# Mutations in a minibinder modeled against a clostridial MerR-type protein

The target, an HTH MerR-type domain-containing protein from Clostridia: MIGLLPGSTIEVELSRRGIAEDLLAPMFLAGGLVLSQVAEITGLAPHTIQNWVKRGFVSPPRGKRYARDQLSRLLIINALKDSLQIESIIALCAHAGAYMGADGMSDTALYCRFTDALGALGAGIPARGAMRTAVEASLADYAEPYAGAKARLLNVLEIMLLAYSSGVLHQNAQRLLKTLDL

The starting 68-residue minibinder: SEREKLLEKLFKAFEKGKSKEEIEKIIQEFLDENADSGISAEDNKKFALSTAKGLSYVAGRNLEIKVN

Here is the predicted structure of the unmutated complex.
């Protein structure tokens, strides 16, 4: 299924496992991205990105360059902000980060698991339990570092799927409403 | 690996501002050279196209790359 990589302007085959990793990794071969590149990828205005840095939602760039985890943070916020307050999104990322540790934790890893789960979920209104099944598939190869780590990530990713899907449905309803010209 | 070699070639091609057609040729040569790698042939195509798309966005070109 062709669709936008969540929080971005980039059309991809969403059902392909690992699509986010394969797309994002080559972007950082020259180091980091400058603000204009981040804006192009996310569709966010440069001043919005800079404001979010100032507000502490994403760490500041180093040498005017954004790292992969910073882009991933922006993508997560942008994907979920229509359904969740940004502070709640930040808290959700922090909650996930507590489980992954320095070696396994990153907003990039969380984002890639989220996009894999979304691709496994597919189009349409999900059947009962379908979101949980998609998240379980996304984490099938996750080796938990301690008891309960996987269960925590399952909950985080299910919330992310719900929030993203709710935002898509909301925007679809608004688009259809506009065609009635009321 | 062959994928790492492709990545380096594509990265340099985008740095030099090579045409869409030149980039497609690089990808097609990679696919042709690796056609007998069994069930991974379609995965190689998907990898090459995803890589080129990512680099295209970074370069500000947003190219629609097409290969056989």
């Amino acid at each position: 299924m062709i669709g936008l990589l969540p929080g971005s302007t980039i059309e991809v085959e969403l059902s392909r496992r690992g699509i986010a990793e394969d797309l994002l990794a080559p972007m950082f071969l020259a180091g980091g991205l400058v603000l204009s590149q981040v804006a192009e990828i996310t569709g966010l205005a440069p001043h919005t990105i800079q404001n979010w840095v100032k507000r502490g939602f994403v760490s500041p760039p180093r040498g005017k360059r954004y790292a992969r985890d910073q882009l991933s943070r922006l993508l997560i916020i942008n994907a979920l902000k229509d359904s969740l307050q940004i502070e709640s999104i930040i808290a959700l990322c922090a909650h996930a980060g507590a489980y992954m540790g320095a070696d396994g934790m990153s907003d990039t890893a969380l984002y890639c698991r989220f996009t894999d789960a979304l691709g496994a979920l597919g189009a349409g209104i999900p059947a009962r339990g379908a979101m949980r099944t998609a998240v379980e598939a996304s984490l099938a190869d996750y080796a938990e570092p301690y008891a309960g780590a996987k269960a925590r990530l399952l909950n985080v990713l299910e919330i992310m799927l719900l929030a993203y899907s709710s935002g898509v449905l909301h925007q679809n309803a608004q688009r259809l409403l506009k065609t009635l010209d009321l | 690996s062959e994928r790492e070699k492709l990545l380096e070639k594509l990265f340099k091609a985008f740095e030099k501002g090579k045409s869409k057609e030149e980039i497609e040729k690089i990808i097609q040569e990679f696919l042709d050279e690796n056609a007998d790698s069994g069930i991974s042939a379609e995965d190689n195509k998907k990898f090459a196209l995803s890589t080129a798309k990512g680099l295209s966005y970074v370069a500000g070109r947003n190219l629609e790359i097409k290969v056989n």

The site on the target combines a nonpolar surface (Ile10, Leu23, Pro26, Met27, Leu29, Ala30, Leu33 and Ile41) with polar and charged residues (Thr9, Glu11, Arg16, Asp22, Gln37 and Glu40). The binder meets it mainly through helix 3, with additional contacts from helix 1. All structures and binding effects are computed estimates, untested by experiment.

Mutations always refer to the binder. Each variant is built from, and compared with, the best design so far, called the parent sequence.

## Tyr57→Met

Binder Tyr57, in helix 3, rests against target Ile10 and hydrogen-bonds to the backbone of Thr9. Compared with the parent sequence, the binder carrying Tyr57→Met shows essentially no change in predicted affinity, and the parent is kept. Methionine loses the hydrogen bond but retains target Ile10 and reaches Ile41, suggesting that nonpolar contact can stand in for the bond.

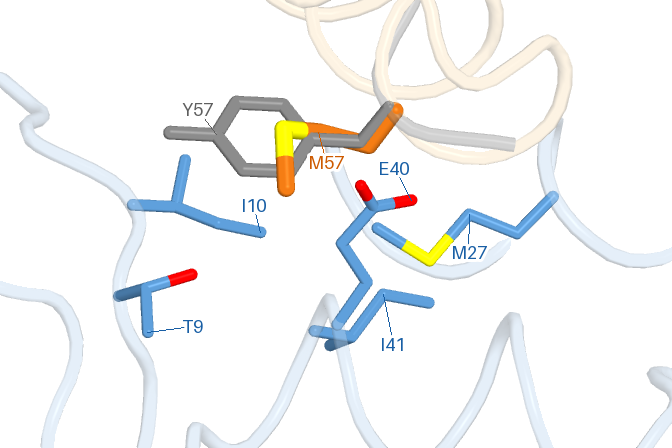
Tyr57→Met near target Thr9, Ile10 and Ile41, with the old side chain in gray, the new one in orange and target residues in blue. The close-ups each come from a single predicted structure, whose polar contacts are dashed; the description keeps to bonds found in a majority of the models.

## Leu7→Thr, Lys46→Met and Leu55→Asp

Binder Leu7, in helix 1, contacts target Pro26 and Leu29. In helix 3, Lys46 lies against target Arg16 and hydrogen-bonds to it through the backbone, while Leu55 touches Pro26. The combined change is predicted to hurt binding and is discarded. The variant has no reliably modeled placement. Exchanging two leucines for polar residues may weaken the packing around target Pro26, but the three effects cannot be separated.

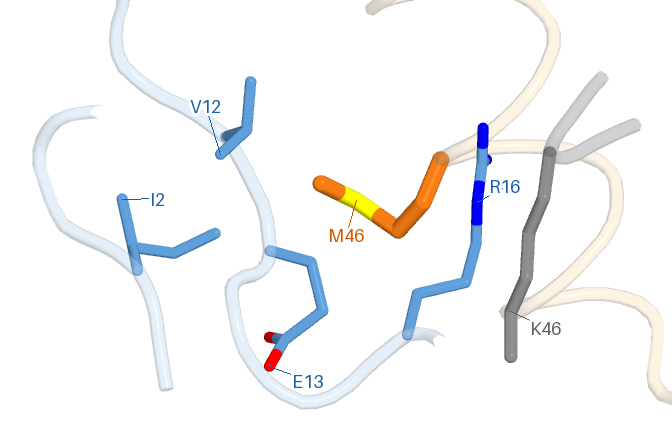
Lys46→Met near target Val12, Glu13 and Arg16.

## Val58→Leu

Binder Val58, in helix 3, sits against target Met27 and Leu33 and makes a backbone hydrogen bond to Gln37. Val58→Leu, when placed in the parent sequence, shifts predicted binding unfavorably, so valine stays. The binder's position becomes uncertain. Leucine is also hydrophobic, but it is longer and branches farther from the backbone, which may fit this spot poorly.

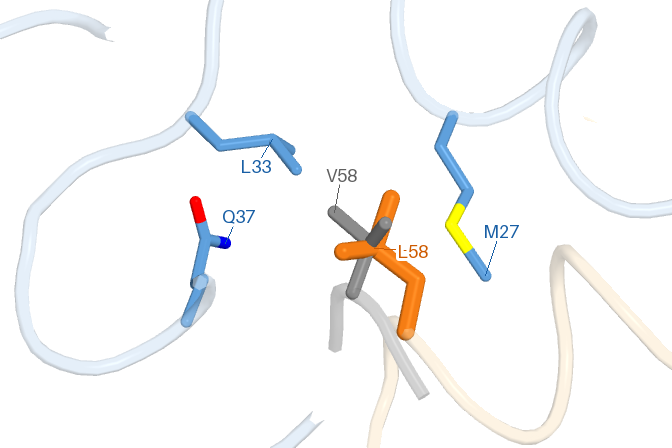
Val58→Leu near target Met27, Leu33 and Gln37.

## Val58→Ala

This variant puts alanine in place of the valine that contacts target Met27, Leu33 and Gln37. The prediction is a loss in affinity, and the mutation is dropped. No dependable bound arrangement emerges. Alanine probably leaves the space underfilled, and together with the leucine result this suggests a preference for valine's size and shape.

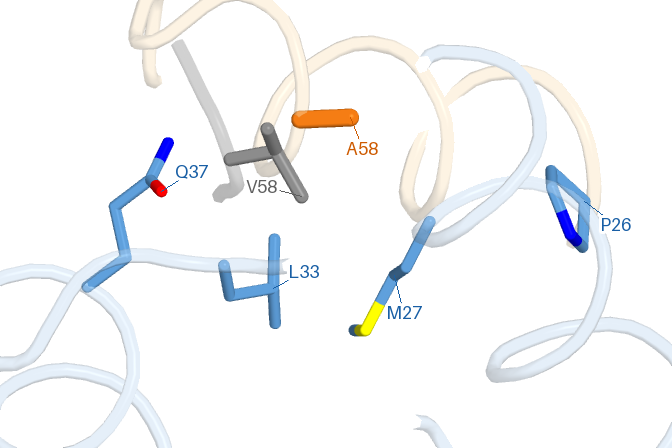
Val58→Ala near target Pro26, Met27, Leu33 and Gln37.

## Gly54→Ile

Binder Gly54, in helix 3, only grazes target Leu23 and Met27. Relative to the parent sequence, the binder carrying Gly54→Ile shows a loss of predicted affinity and is set aside. Its docking is unresolved. The lack of a side chain may be what lets the helix lie close to the target, leaving no room for isoleucine.

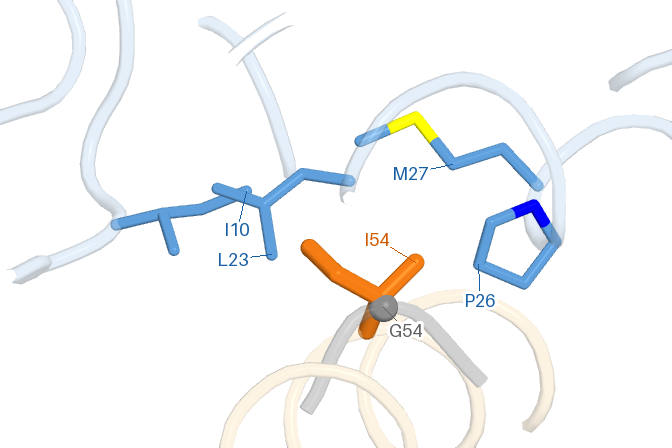
Gly54→Ile near target Ile10, Leu23, Pro26 and Met27.

## Val58→Glu

Glutamate replaces binder Val58, which is nestled against target Met27 and Leu33. The change is predicted to hurt binding severely and is not kept. The model gives no trustworthy complex. Glutamate departs from valine in shape and also brings a charge to a hydrophobic surface, which could explain why it fares worse than leucine or alanine.

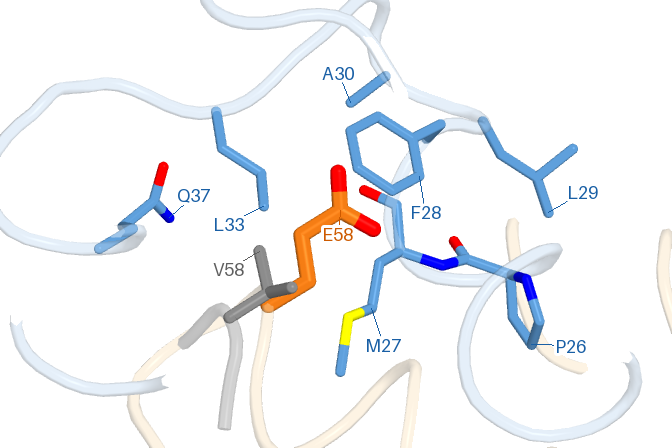
Val58→Glu near target Met27, Leu29, Ala30, Leu33 and Gln37.

## Gly54→Tyr

Tyrosine replaces binder Gly54, which lightly touches target Leu23 and Met27. In the parent sequence, this mutation shifts predicted binding sharply for the worse, so glycine remains. The binder cannot be placed with confidence. A larger penalty for tyrosine than for isoleucine is consistent with crowding between the helix and the target.

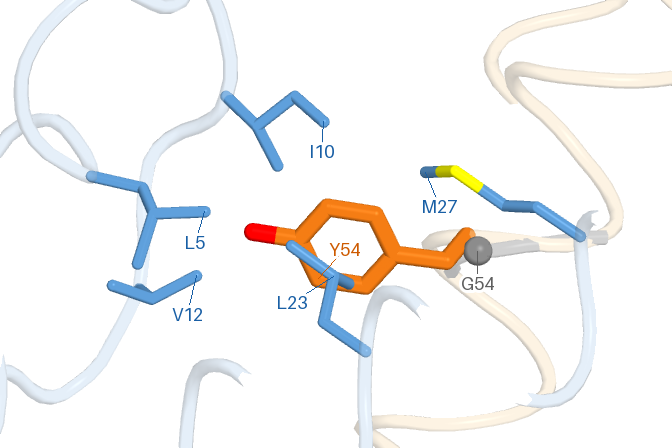
Gly54→Tyr, overlaid on the parent's pose, near target Ile10, Leu23 and Met27.

## Phe47→Ile, Ser50→Arg and Lys53→Met

All three positions lie in binder helix 3. Phe47 brushes target Arg16 and Asp22, Ser50 hydrogen-bonds to Arg16, and Lys53 lies across Ile10 and Leu23 while hydrogen-bonding to the Glu11 backbone. The computed result is a large loss in affinity, and none of the mutations is retained. The binding geometry is uncertain. Arginine at position 50 could repel target Arg16, and methionine lacks lysine's hydrogen-bonding amino group, but neither explanation is tested alone.

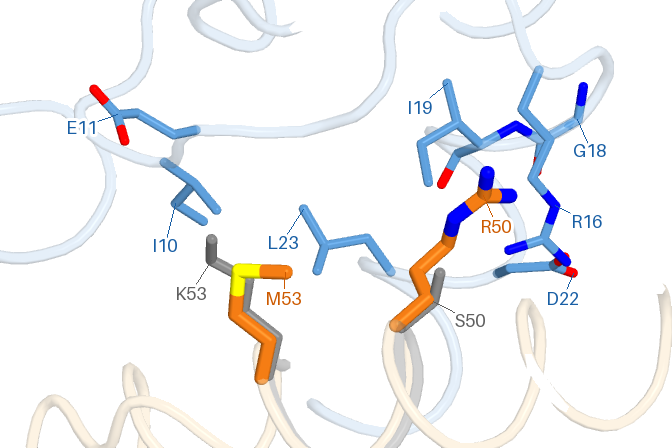
Ser50→Arg and Lys53→Met, overlaid on the parent's pose, near target Glu11, Arg16, Asp22 and Leu23.

## Leu7→Phe, Lys53→Ala and Tyr57→Asn

Binder Leu7 contacts target Pro26 and Leu29, while Lys53 and Tyr57 both touch Ile10 and bond to the target backbone on either side of it. Against the parent sequence, the triple mutant shows a steep fall in predicted affinity and is discarded. It has no well-defined pose. Shortening both side chains that cover target Ile10 is a plausible cause, although the bulkier residue at position 7 may contribute.

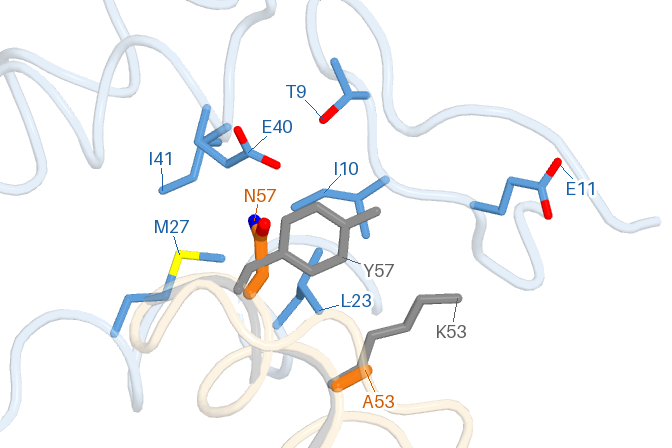
Tyr57→Asn and Lys53→Ala, overlaid on the parent's pose, near target Thr9, Ile10, Glu11 and Leu23.

## Lys53→Tyr

Binder Lys53 contacts target Ile10 and Leu23 and hydrogen-bonds to the Glu11 backbone. The Lys53→Tyr change is expected to hurt binding greatly, so lysine stays. The modeled complex is unreliable. Lysine offers a slender nonpolar stem ending in a hydrogen-bond donor, a combination that a rigid ring probably cannot reproduce here. The methionine and alanine used in earlier combinations lack that donor altogether.

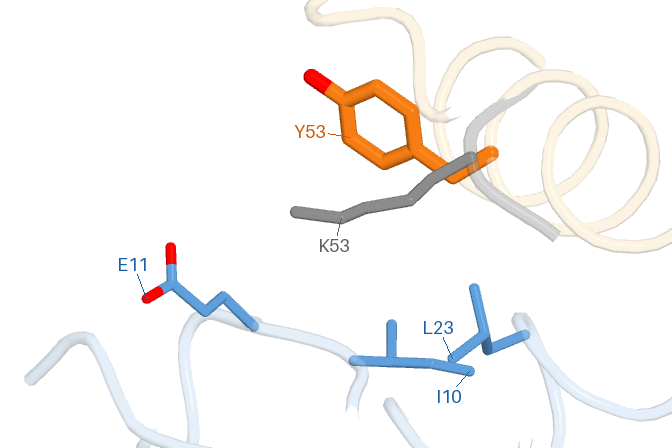
Lys53→Tyr near target Ile10, Glu11 and Leu23.

## Leu7→Tyr

Binder Leu7 leans on target Pro26 and Leu29 from helix 1. Introducing Leu7→Tyr into the parent sequence moves predicted binding in an unfavorable direction, and the variant is dropped. No convincing placement is obtained. An aromatic ring may be too bulky here, a reading compatible with the earlier combination containing phenylalanine.

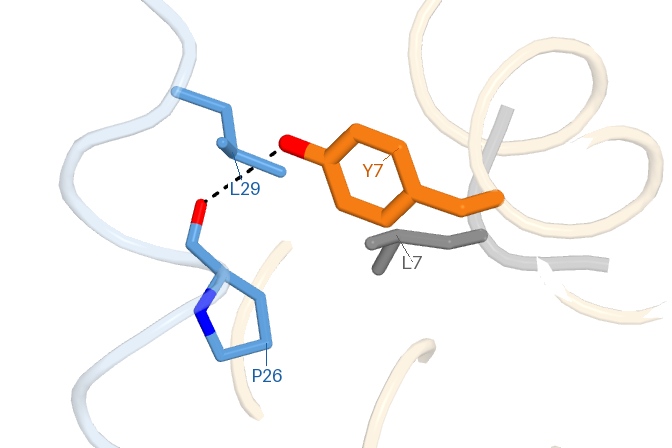
Leu7→Tyr near target Pro26 and Leu29.

## Phe11→Arg, Ser50→Gly and Leu55→Pro

Binder Phe11, in helix 1, covers target Leu29 and Ala30, Ser50 hydrogen-bonds to Arg16, and Leu55 touches Pro26. The estimate for this combination is a major loss in affinity, and the parent sequence is kept. The binder's orientation is left in doubt. Glycine and proline both tend to destabilize helices, and arginine brings charge to a nonpolar patch, so any of the three could be responsible.

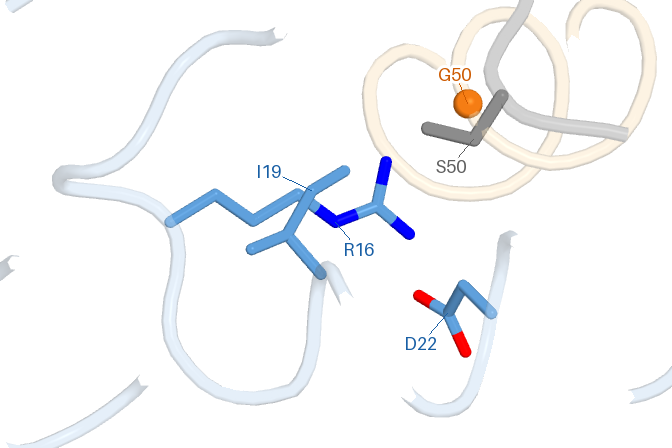
Ser50→Gly near target Arg16, Ile19 and Asp22.

## Leu55→Ala

Binder Leu55 rests on target Pro26. Compared with the parent sequence, the binder carrying Leu55→Ala shows about the same predicted affinity, so leucine is retained. Alanine makes only slight contact with Pro26. Elsewhere, binder Asp43 gains a salt bridge to target Arg16, and binder Val58 loses contact with target Leu33. Leucine's bulk appears dispensable, although these changes might offset one another. Alanine also keeps the position uncharged and helix-compatible, unlike the aspartate and proline used earlier.

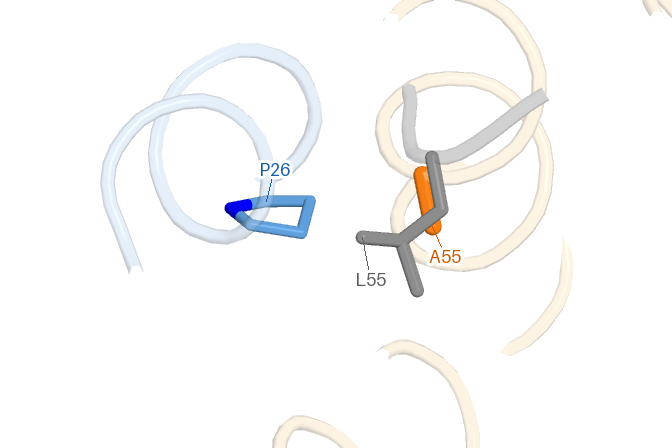
Leu55→Ala near target Pro26.

## Ser50→Ala

Binder Ser50 hydrogen-bonds to target Arg16 from helix 3. The Ser50→Ala change is predicted to help binding greatly, and this variant becomes the parent sequence. Ala50 sits against target Asp22, binder Asp43 forms a salt bridge with Arg16, and binder Leu7 loosens its contact with Pro26.

Alanine favors helices more than serine or glycine does and is far smaller than arginine, so it may steady helix 3 while allowing a close approach. Removing the hydroxyl may also free target Arg16 to pair with binder Asp43. That bridge is unlikely to be the whole explanation, because it also appears with Leu55→Ala without a net gain.

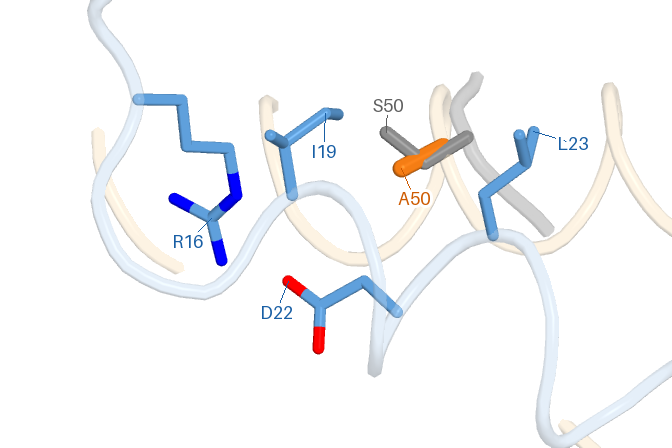
Ser50→Ala near target Arg16, Ile19, Asp22 and Leu23.

## Leu7→Gln

In the new parent sequence, binder Leu7 only skims target Pro26 and Leu29. Leu7→Gln shifts predicted binding favorably and is carried forward. Glutamine lightly touches target Ala25, Pro26 and Leu29, and these faint contacts do not explain the gain. A flexible polar chain may suit the edge of the interface better than an aromatic ring or short, branched threonine, though those were tried in a different parent.

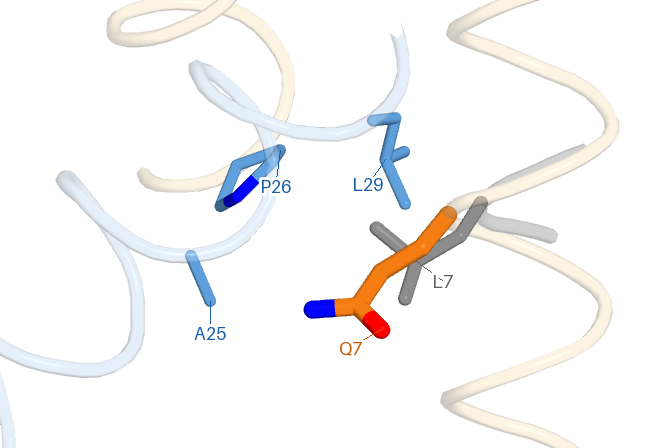
Leu7→Gln near target Ala25, Pro26 and Leu29.

## Tyr57→Arg

Binder Tyr57 still contacts target Ile10 and hydrogen-bonds to the Thr9 backbone. The prediction for Tyr57→Arg is a large loss in affinity, so tyrosine stays. Arginine also touches target Ile10 and hydrogen-bonds to Thr9, so the contacts alone do not account for the loss. Since methionine is tolerated, the likely cost is a charged group beside the target's nonpolar Ile10 and Ile41.

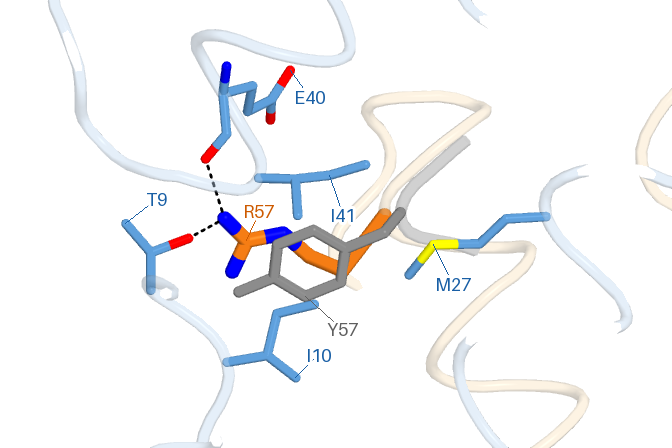
Tyr57→Arg near target Thr9, Ile10, Met27 and Ile41.

## Lys46→Asp, Thr51→Ala and Asn62→His

In binder helix 3, Lys46 lies against target Arg16 and Thr51 against Pro26. Asn62, in a loop, has no persistent target contact. Relative to the parent sequence, the binder carrying all three mutations shows a gain in predicted affinity and becomes the new parent.

Asp46 keeps the contact with target Arg16 and adds a salt bridge, replacing like charges with opposite ones. Ala51 only brushes target Asp22 and Pro26, while His62 lies against target Glu40 and hydrogen-bonds to it. Binder Gln7 settles onto Pro26, and binder Tyr57 loses its bond to Thr9. The charge pairing, the new loop contact and alanine's helix preference could each help, but no variant isolates them.

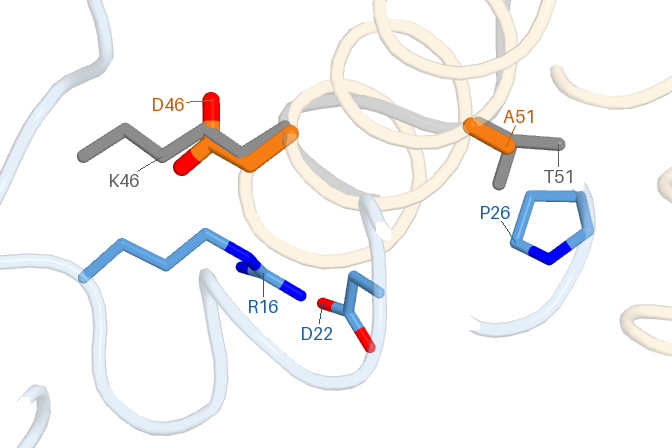
Lys46→Asp and Thr51→Ala near target Arg16, Asp22 and Pro26.

## Phe11→Leu, Lys25→Ala and Tyr57→Ile

Binder Phe11 covers target Leu29 and Ala30, Lys25 in helix 2 makes no lasting target contact, and Tyr57 rests on Ile10. The combined change is predicted to hurt binding severely and is not adopted.

Leu11 keeps only target Leu29, Ala25 stays out of steady contact, and Ile57 leaves target Ile10 for Gln37, Glu40 and Ile41. The binder shifts position: its Asp46 trades the Arg16 salt bridge for contact with target Glu13, and its Ala50 leaves Asp22. Binder Gln7 gains a hydrogen bond to the target's Asp22 backbone, and binder Phe47 meets target Ile19. The smaller side chains at positions 11 and 57 may no longer hold the binder in register, though individual effects are unknown.

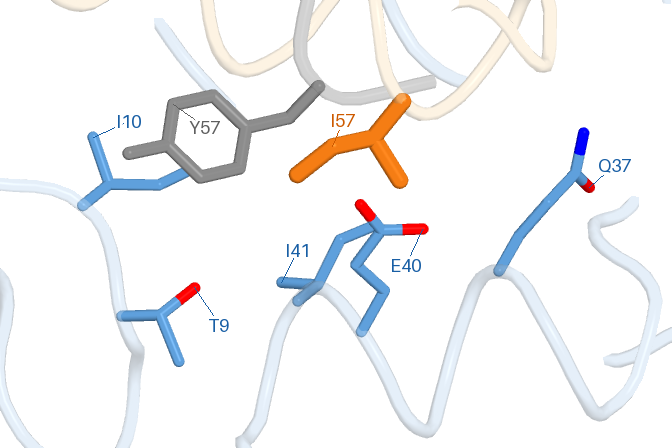
Tyr57→Ile near target Ile10, Gln37, Glu40 and Ile41.

## The resulting design and the target's preferences

The best design carries Leu7→Gln, Lys46→Asp, Ser50→Ala, Thr51→Ala and Asn62→His. It has a confidently modeled interface and is predicted to bind far better than the starting binder.

Its sequence: SEREKLQEKLFKAFEKGKSKEEIEKIIQEFLDENADSGISAEDNKDFALAAAKGLSYVAGRHLEIKVN

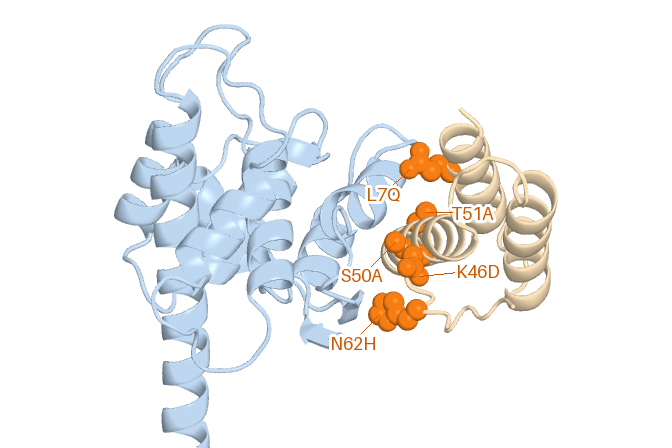
The whole final complex, with the target in pale blue, the binder in pale orange and side chains that differ from the start as orange spheres.

The predictions favor a helix 3 that lies close to the target, with alanine at binder position 50, glycine at 54 and valine at 58 against target Met27 and Leu33. Binder Lys53 supplies both packing on target Ile10 and Leu23 and a hydrogen bond to the Glu11 backbone. Position 57 accepts tyrosine or methionine, both uncharged and able to reach target Ile10. Position 55 tolerates leucine or alanine. From helix 1, Phe11 covers target Leu29 and Ala30, and glutamine is favored at position 7 beside Pro26.

Around this core, the best model pairs binder Asp43 and Asp46 with target Arg16, although binder Arg3 remains a like charge nearby, and binder His62 reaches target Glu40. Support for Asp46, Ala51 and His62 applies only to the three together. The predictions argue against bulk at position 54, a larger or smaller residue at 58, tyrosine at 7 or 53, and charge on the nonpolar surface, as with arginine at 57 or glutamate at 58.